# Shaping a Minibinder for a Small Secreted Protein from Pseudonocardia

Target sequence, possibly one domain of the protein: MRLPRSVGAIGASLTVLLVAGCGGDAEAVTWSDQVCGAMVAFRDTVSSAAAKVTATDTPAKVQELADFTGNAVTAAQGAIADLDAVGDPPVEGGDTVVTTLKQRMTVVRTTFATAKSQIDVVDVGGPDAEAALRSAVAPLQNLTSLPDPAATLEANPDLREALSAAPRCRDLRQDGAGG

Starting binder sequence: QSLLELLFSSGSYWRKFWAILVLFIILLLIYEEIKKERKKKGGGNEEEEEEFEKIFKEAMKIFKEALQ

Backbone model:
Amino acid sequence: MRLPRSVGAIGASLTVLLVAGCGGDAEAVTWSDQVCGAMVAFRDTVSSAAAKVTATDTPAKVQELADFTGNAVTAAQGAIADLDAVGDPPVEGGDTVVTTLKQRMTVVRTTFATAKSQIDVVDVGGPDAEAALRSAVAPLQNLTSLPDPAATLEANPDLREALSAAPRCRDLRQDGAGG
Amino acid sequence: QSLLELLFSSGSYWRKFWAILVLFIILLLIYEEIKKERKKKGGGNEEEEEEFEKIFKEAMKIFKEALQ
Repeated sequence: MRLPRSVGAIGASLTVLLVAGCGGDAEAVTWSDQVCGAMVAFRDTVSSAAAKVTATDTPAKVQELADFTGNAVTAAQGAIADLDAVGDPPVEGGDTVVTTLKQRMTVVRTTFATAKSQIDVVDVGGPDAEAALRSAVAPLQNLTSLPDPAATLEANPDLREALSAAPRCRDLRQDGAGG
Repeated sequence: QSLLELLFSSGSYWRKFWAILVLFIILLLIYEEIKKERKKKGGGNEEEEEEFEKIFKEAMKIFKEALQ
């Protein structure tokens, strides 16, 4: 006497994801992630370019800083283009967020472009080459005064929670108070 | 706000990013100027110069890693 044959029927598991409707919040998170993504991509590009600056002798240092500032100009232009491409905001005031960030990235672009043009005219063989290089890059210190782009999103009440949920917005804030 | 205060602030990495980048560039420029001044004075003893260069190279490495 024996058991019935094995039950080998495995029905197709239809996984139905029930998405509880917060479609407005999901759109705000996605849009905010794209905006923050533009800022993260800029930061990462500039960081990678800065890592290539290795020389300490004057002629190579001048060339590498010219290359770095040129790459930073290109990165700022790329961020502006990325911000143009994020599409219609799903919240009131989202256009103002984009305009504000583009305006700040224009300041970044101009600051690096001016530095590059000054570095490009440094006489590397001249007695004042290091002083000229210092003068060319000194205005980069003004970039430390630019407001945090995350604060621009946070100032919009409809984006404040999206800022916490969007992965690239969290990345933009990753080394905050650890809290 | 000093650059050092920005580094220790609890703010976003964005502001620390600018501070680190600017400090990296300043350190690079100060190194060459200090090295030139030490050479003009006939240098310190060789041991002191090698220790300074080691400390500077470690500082530069730290800033580059912080930018990554």

The site on this Pseudonocardia protein is largely helical. Hydrophobic target residues such as F42, V46, F68, F112 and V137 lie among polar ones such as R43, S47, K61, R134 and D148. The 68-residue binder lays its second helix along this surface, with support from helices 1 and 3 and a loop.

All structures and binding outcomes here are computed, not measured. Mutations are always in the binder, and each variant is compared with the template, the best design up to that point.

## The length of helix 2

Does R15Q/F17I/E32I damage the interface? Binder F17 rests against target R43 and V46, while R15 grazes target T144 and L146, and E32 lies at the fringe of target T56, D57, K61 and E130.

Prediction: Yes, binding likely suffers greatly, and no reliable bound arrangement emerges. Losing the aromatic ring at position 17 may matter, but its effect cannot be separated from the removal of two charges.

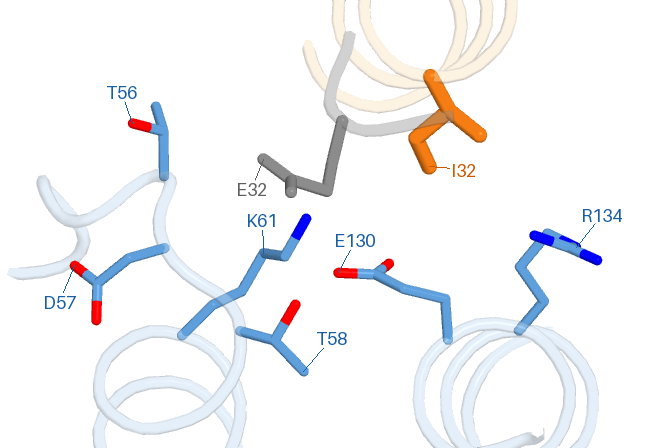
E32I is shown near target T56, K61 and E130, with the variant laid onto the earlier pose, the old side chain gray, the new one orange and target residues blue. These views use one predicted model apiece and draw its polar contacts as dashes; some don't hold up in repeat predictions, and the text doesn't count them.

Is S10F/W18M/A19N likely to hurt the interaction? Binder W18 nestles among target F42, V108, F112, L143 and T144, whereas S10 only brushes target G176, and A19 target T144.

Prediction: Yes, it likely hurts badly. The binder cannot be placed with confidence, so contacts offer no explanation, and no single mutation can be blamed.

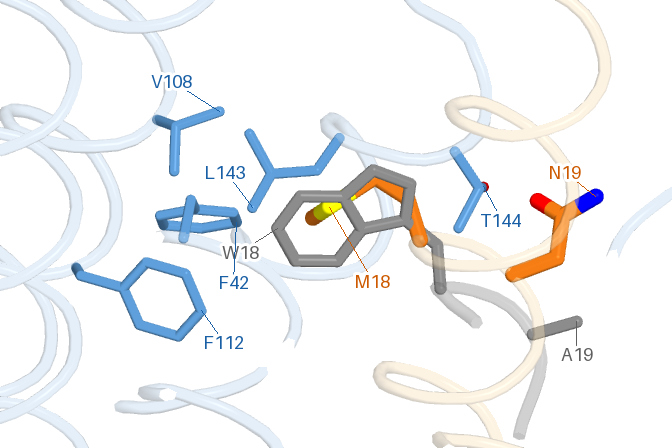
W18M and A19N are shown with target F42, V108, F112, L143 and T144.

Does A19V/L28K/E32D favour or disfavour binding? Binder L28 lies against target V53 and K61, with a backbone hydrogen bond to the latter. Binder A19 and E32 make only glancing contact.

Prediction: It disfavours binding, despite new contacts. Binder V19 meets target T144, K28 hydrogen-bonds to the target backbone at T54 and A55, and D32 forms a salt bridge with target K61. Elsewhere, binder L21, I25 and I26 gain packing while L6, F24 and Y31 lose it, suggesting a rearrangement that costs more than it returns.

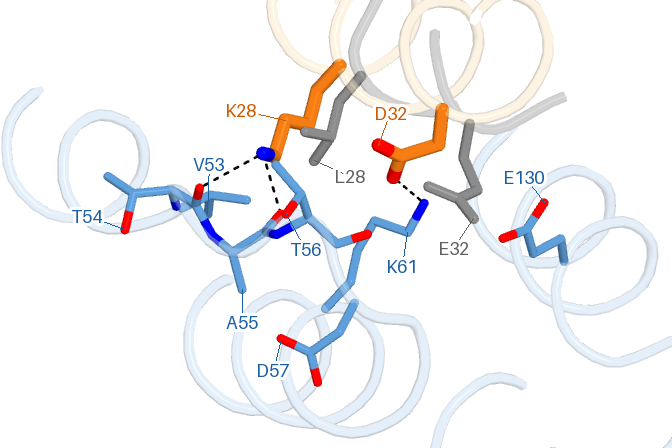
L28K and E32D are shown with target V53, T54, A55, T56 and K61.

What outcome is expected from L29K relative to the template? Binder L29 sits against target L133 and R134.

Prediction: Binding is likely much impaired, with no dependable model of the complex. Lysine probably fits poorly because it brings a positive charge beside a hydrophobic leucine and an already positive arginine.

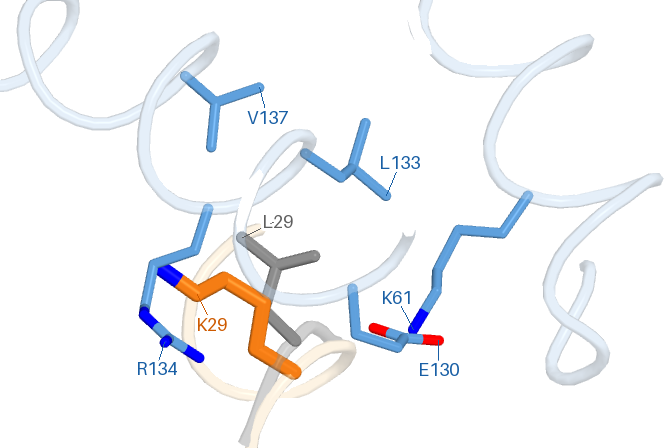
L29K is shown with target L133, R134 and V137.

Is F17W worth making? The ring of binder F17 contacts target R43 and V46.

Prediction: Probably, yes. A gain in binding is expected, and this variant becomes the template. W17 keeps both contacts, reaches target F42 and hydrogen-bonds to target S47. The larger indole ring, with its NH donor, appears to suit a hydrophobic patch with a polar edge.

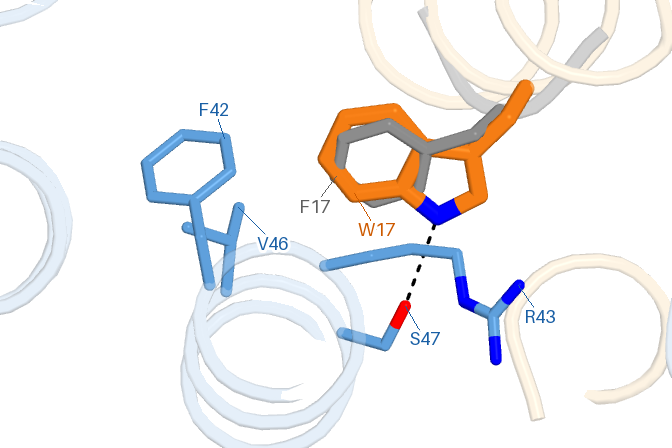
F17W is shown with target F42, R43, V46 and S47.

Does K36R damage the interface? Binder K36 has no lasting contact with the target.

Prediction: No, binding likely holds. Arginine finds no partner either, and preserves the charge, which probably explains the indifference. The template keeps K36.

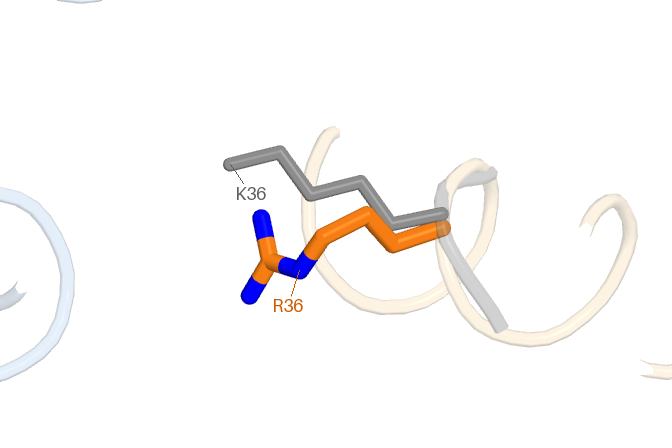
K36R is shown with no target residue close enough to draw.

## Helices 2 and 3 against the target

Is L21S/E65A/L67F likely to hurt the interaction? Binder L21 touches target V46 and F68. In helix 3, L67 makes a backbone hydrogen bond to target S47, and E65 has no regular partner.

Prediction: Yes, it likely hurts severely, leaving the binder's placement uncertain. A small polar serine would cover the hydrophobic patch poorly, although the helix 3 mutations may also contribute.

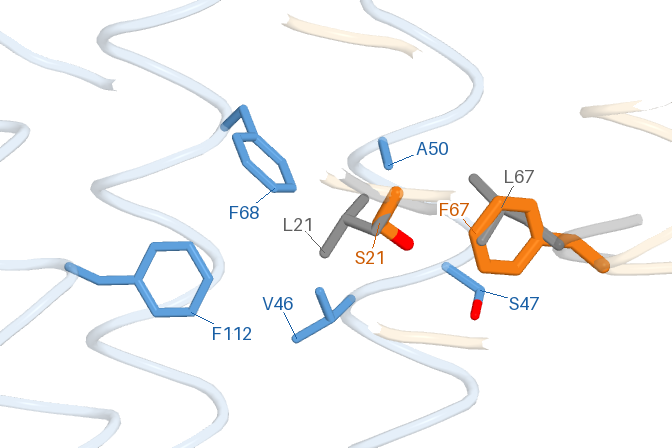
L21S and L67F are shown with target V46, S47 and F68.

Does L21E/K64R/A66S favour or disfavour binding? Binder L21 covers target V46 and F68, K64 hydrogen-bonds to the target backbone at V53, and A66 makes no consistent contact.

Prediction: It strongly disfavours binding, and no convincing complex forms in the model. Burying a glutamate would be costly. Both variants with a polar residue at position 21 fare badly, which suggests a need for hydrophobicity there, though neither isolates it.

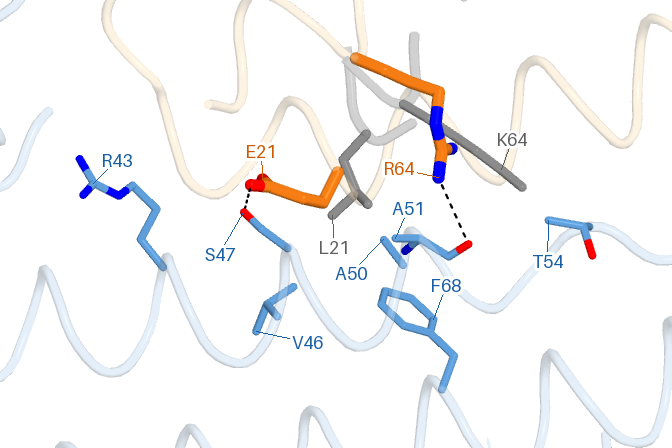
L21E and K64R are shown with target V46, A51, T54 and F68.

What outcome is expected from R15K/L29V/I30T? In this template, binder R15 hydrogen-bonds to the target backbone at T144, L29 meets target L133 and R134, and I30 has no stable contact.

Prediction: Binding is likely improved, and all three mutations enter the template. K15 bonds to the target backbone at both T144 and L146, V29 adds target V137 to the earlier packing, and T30 just grazes target R134. The extra hydrogen bond or the fit of the compact valine could be responsible, but the credit belongs to the set.

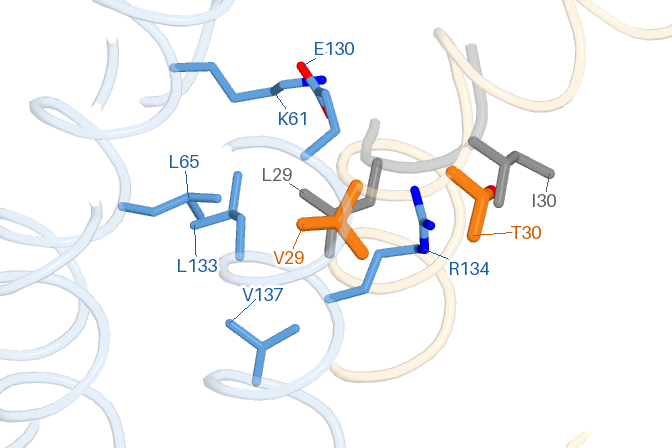
L29V and I30T are shown with target L133, R134 and V137.

Is K64R worth making alone? Binder K64 now leans on target A51 and hydrogen-bonds to the target backbone at A51 and V53.

Prediction: Probably, yes. Binding is expected to rise, and R64 joins the template. It keeps the bond to target V53, gives up the one to A51, and lies against both A51 and T54. The broad guanidinium group may fit this stretch better. This result also makes K64R an unlikely cause of the loss with L21E/K64R/A66S.

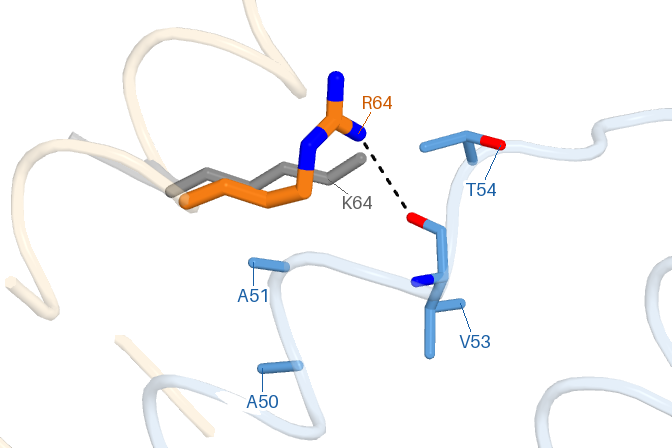
K64R is shown with target A50, A51, V53 and T54.

## The aromatic and aliphatic stretches of helix 2

Does Y13G damage the interface? Binder Y13, at the start of helix 2, rests on target R43 and Q174.

Prediction: No, binding likely holds, although glycine only skims target R173 and D175. The tyrosine's contacts seem to contribute little overall. With no gain, the template keeps Y13.

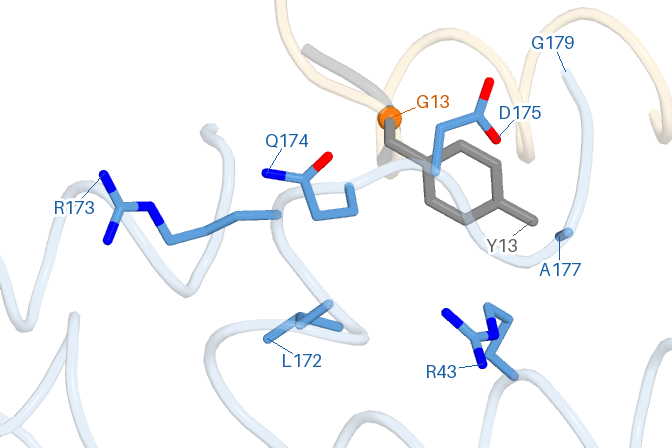
Y13G is shown with target R43, R173, Q174 and D175.

Is F8M/K16R/W18M likely to hurt the interaction? Binder F8 and K16 have no persistent target partners, while W18 contacts target F42, V108, F112, L143 and T144.

Prediction: No, the interaction probably stays about the same, and the template is unchanged. M8 and R16 remain unengaged, and M18 retains only target L143 and T144. A flexible hydrophobic side chain apparently suffices in this setting. The earlier loss with S10F/W18M/A19N may therefore reflect its other mutations or its different template.

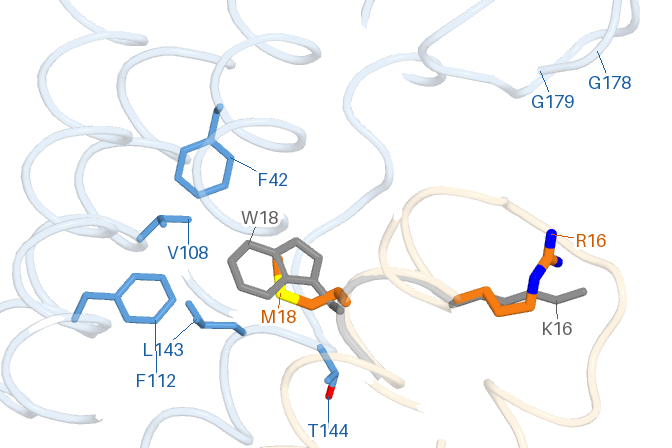
W18M and K16R are shown with target F42, F112, L143, T144 and G178.

Does Y13P/W17F/V29I favour or disfavour binding? Binder Y13 touches target R43 and Q174, W17 engages target F42, R43, V46 and S47, and V29 meets target L133, R134 and V137.

Prediction: It strongly disfavours binding. P13 lies against target R173, Q174 and D175, and I29 adds contacts with target K61 and L65. However, F17 loses target F42 and the hydrogen bond to target S47, while binder S12 and V22 shed some packing. Undoing the helpful F17W is a plausible cause, though the bulkier I29 may share responsibility.

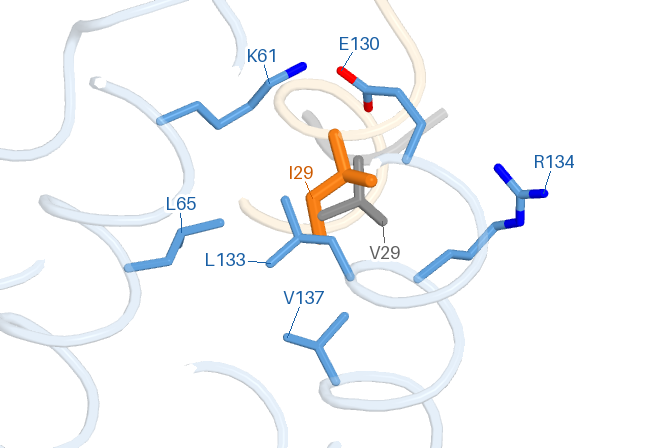
V29I is shown with target K61, L65, L133, R134 and V137.

What outcome is expected from L28W? Binder L28 now sits against target K61 and L65, with a backbone hydrogen bond to the former.

Prediction: Binding is likely impaired. W28 additionally reaches target V53 and E64 and bonds to the target backbone at A55, but the hydrogen bond to K61 disappears. Binder Y31 and F56 also lose target T56, and V22 loses target T144. As in the variant containing L28K, a longer side chain here may win local contacts by unsettling others.

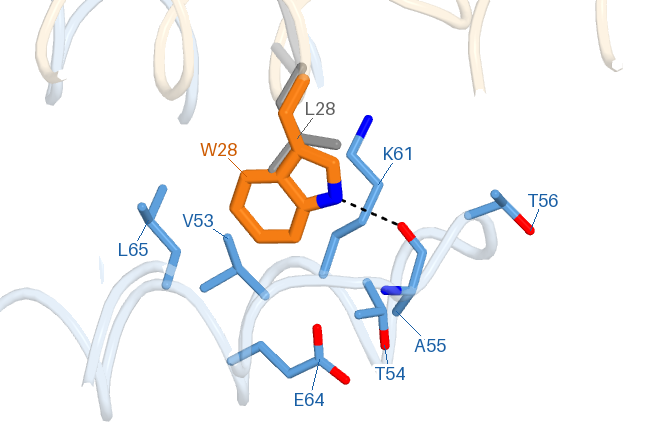
L28W is shown with target V53, A55, K61, E64 and L65.

## The start of helix 2 and the supporting contacts

Is Y13P worth making alone? The ring of binder Y13 lies on target R43 and Q174.

Prediction: Not for binding, as no change is expected, and the template stays. P13 contacts target R173, Q174 and D175, and binder K16 gains a salt bridge to that aspartate. Proline is often tolerated at the start of a helix, which may apply here. The loss with Y13P/W17F/V29I thus points to the other two mutations or to the combination.

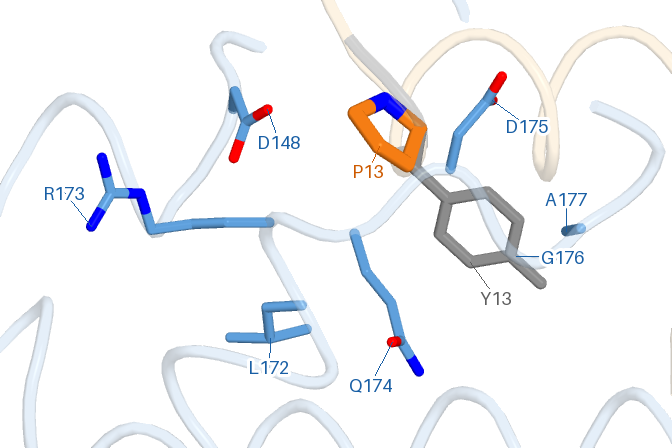
Y13P is shown with target R173, Q174 and D175.

Does K16R by itself damage the interface? In the template, binder K16 makes no sustained target contact.

Prediction: No, binding likely holds. R16 is equally unengaged, so exchanging one positive side chain for another probably matters little. The mutation is not carried forward.

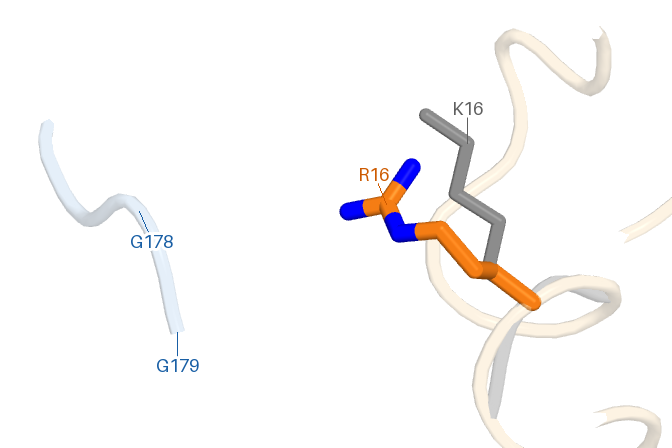
K16R is shown with target G178 and G179.

Is G11H/S12N/F56L likely to hurt the interaction? In the binder's loop, G11 has no steady partner, while S12 touches and hydrogen-bonds to target D148. Binder F56, in helix 3, rests on target T56.

Prediction: Yes, it likely hurts, so the template stands. H11 finds no partner, N12 hardly reaches target D148, and L56 loses target T56. Either lost interaction could matter, as could replacing a flexible loop glycine.

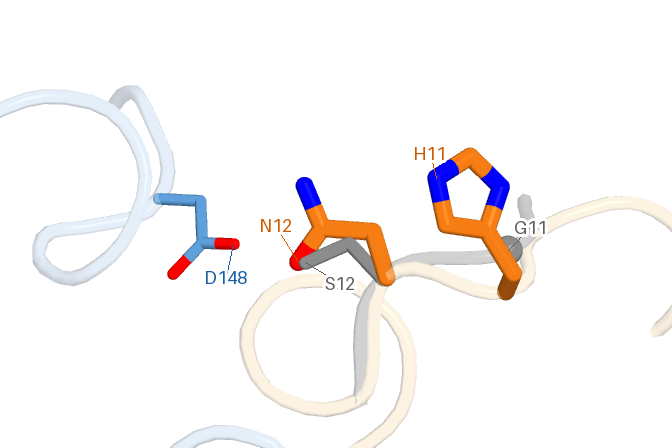
S12N and G11H are shown with target D148.

## The whole interface

The best design carries R15K/F17W/L29V/I30T/K64R. It is predicted to bind far better than the starting binder, and its interface is modelled with confidence.

Its sequence is: QSLLELLFSSGSYWKKWWAILVLFIILLVTYEEIKKERKKKGGGNEEEEEEFEKIFKEAMKIFREALQ

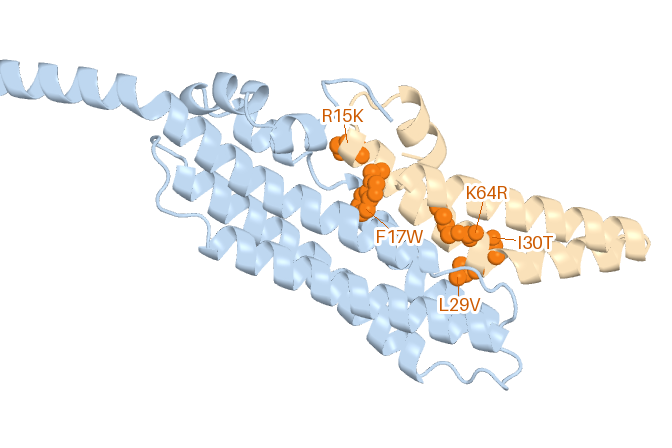
The whole final complex is shown with the target pale blue, the binder pale orange and the side chains that differ from the start as orange spheres.

The predictions favour a binder with a continuous hydrophobic face on helix 2, formed by W14, W17, W18, L21, V22, I25, L28 and V29. Position 17 does best with tryptophan, which combines packing with a hydrogen bond to target S47. Positions 21 and 28 appear to suit leucine, and position 29 a compact hydrophobic residue, while position 18 can accept methionine in at least one setting. Binder W14, V22 and I25 are never mutated, so their roles are inferred from contacts alone.

Around that face, the predictions favour arginine at binder position 64, beside target A51, V53 and T54. Less directly, they support binder K15 against the target backbone, S12 beside target D148 and F56 on target T56. Binder positions 13, 16 and 36 tolerate the substitutions tried alone. The changes to avoid are a positive charge at position 29, a bulky ring at position 28 and, probably, polar residues at position 21, along with any mutation that adds local contacts at the expense of packing elsewhere.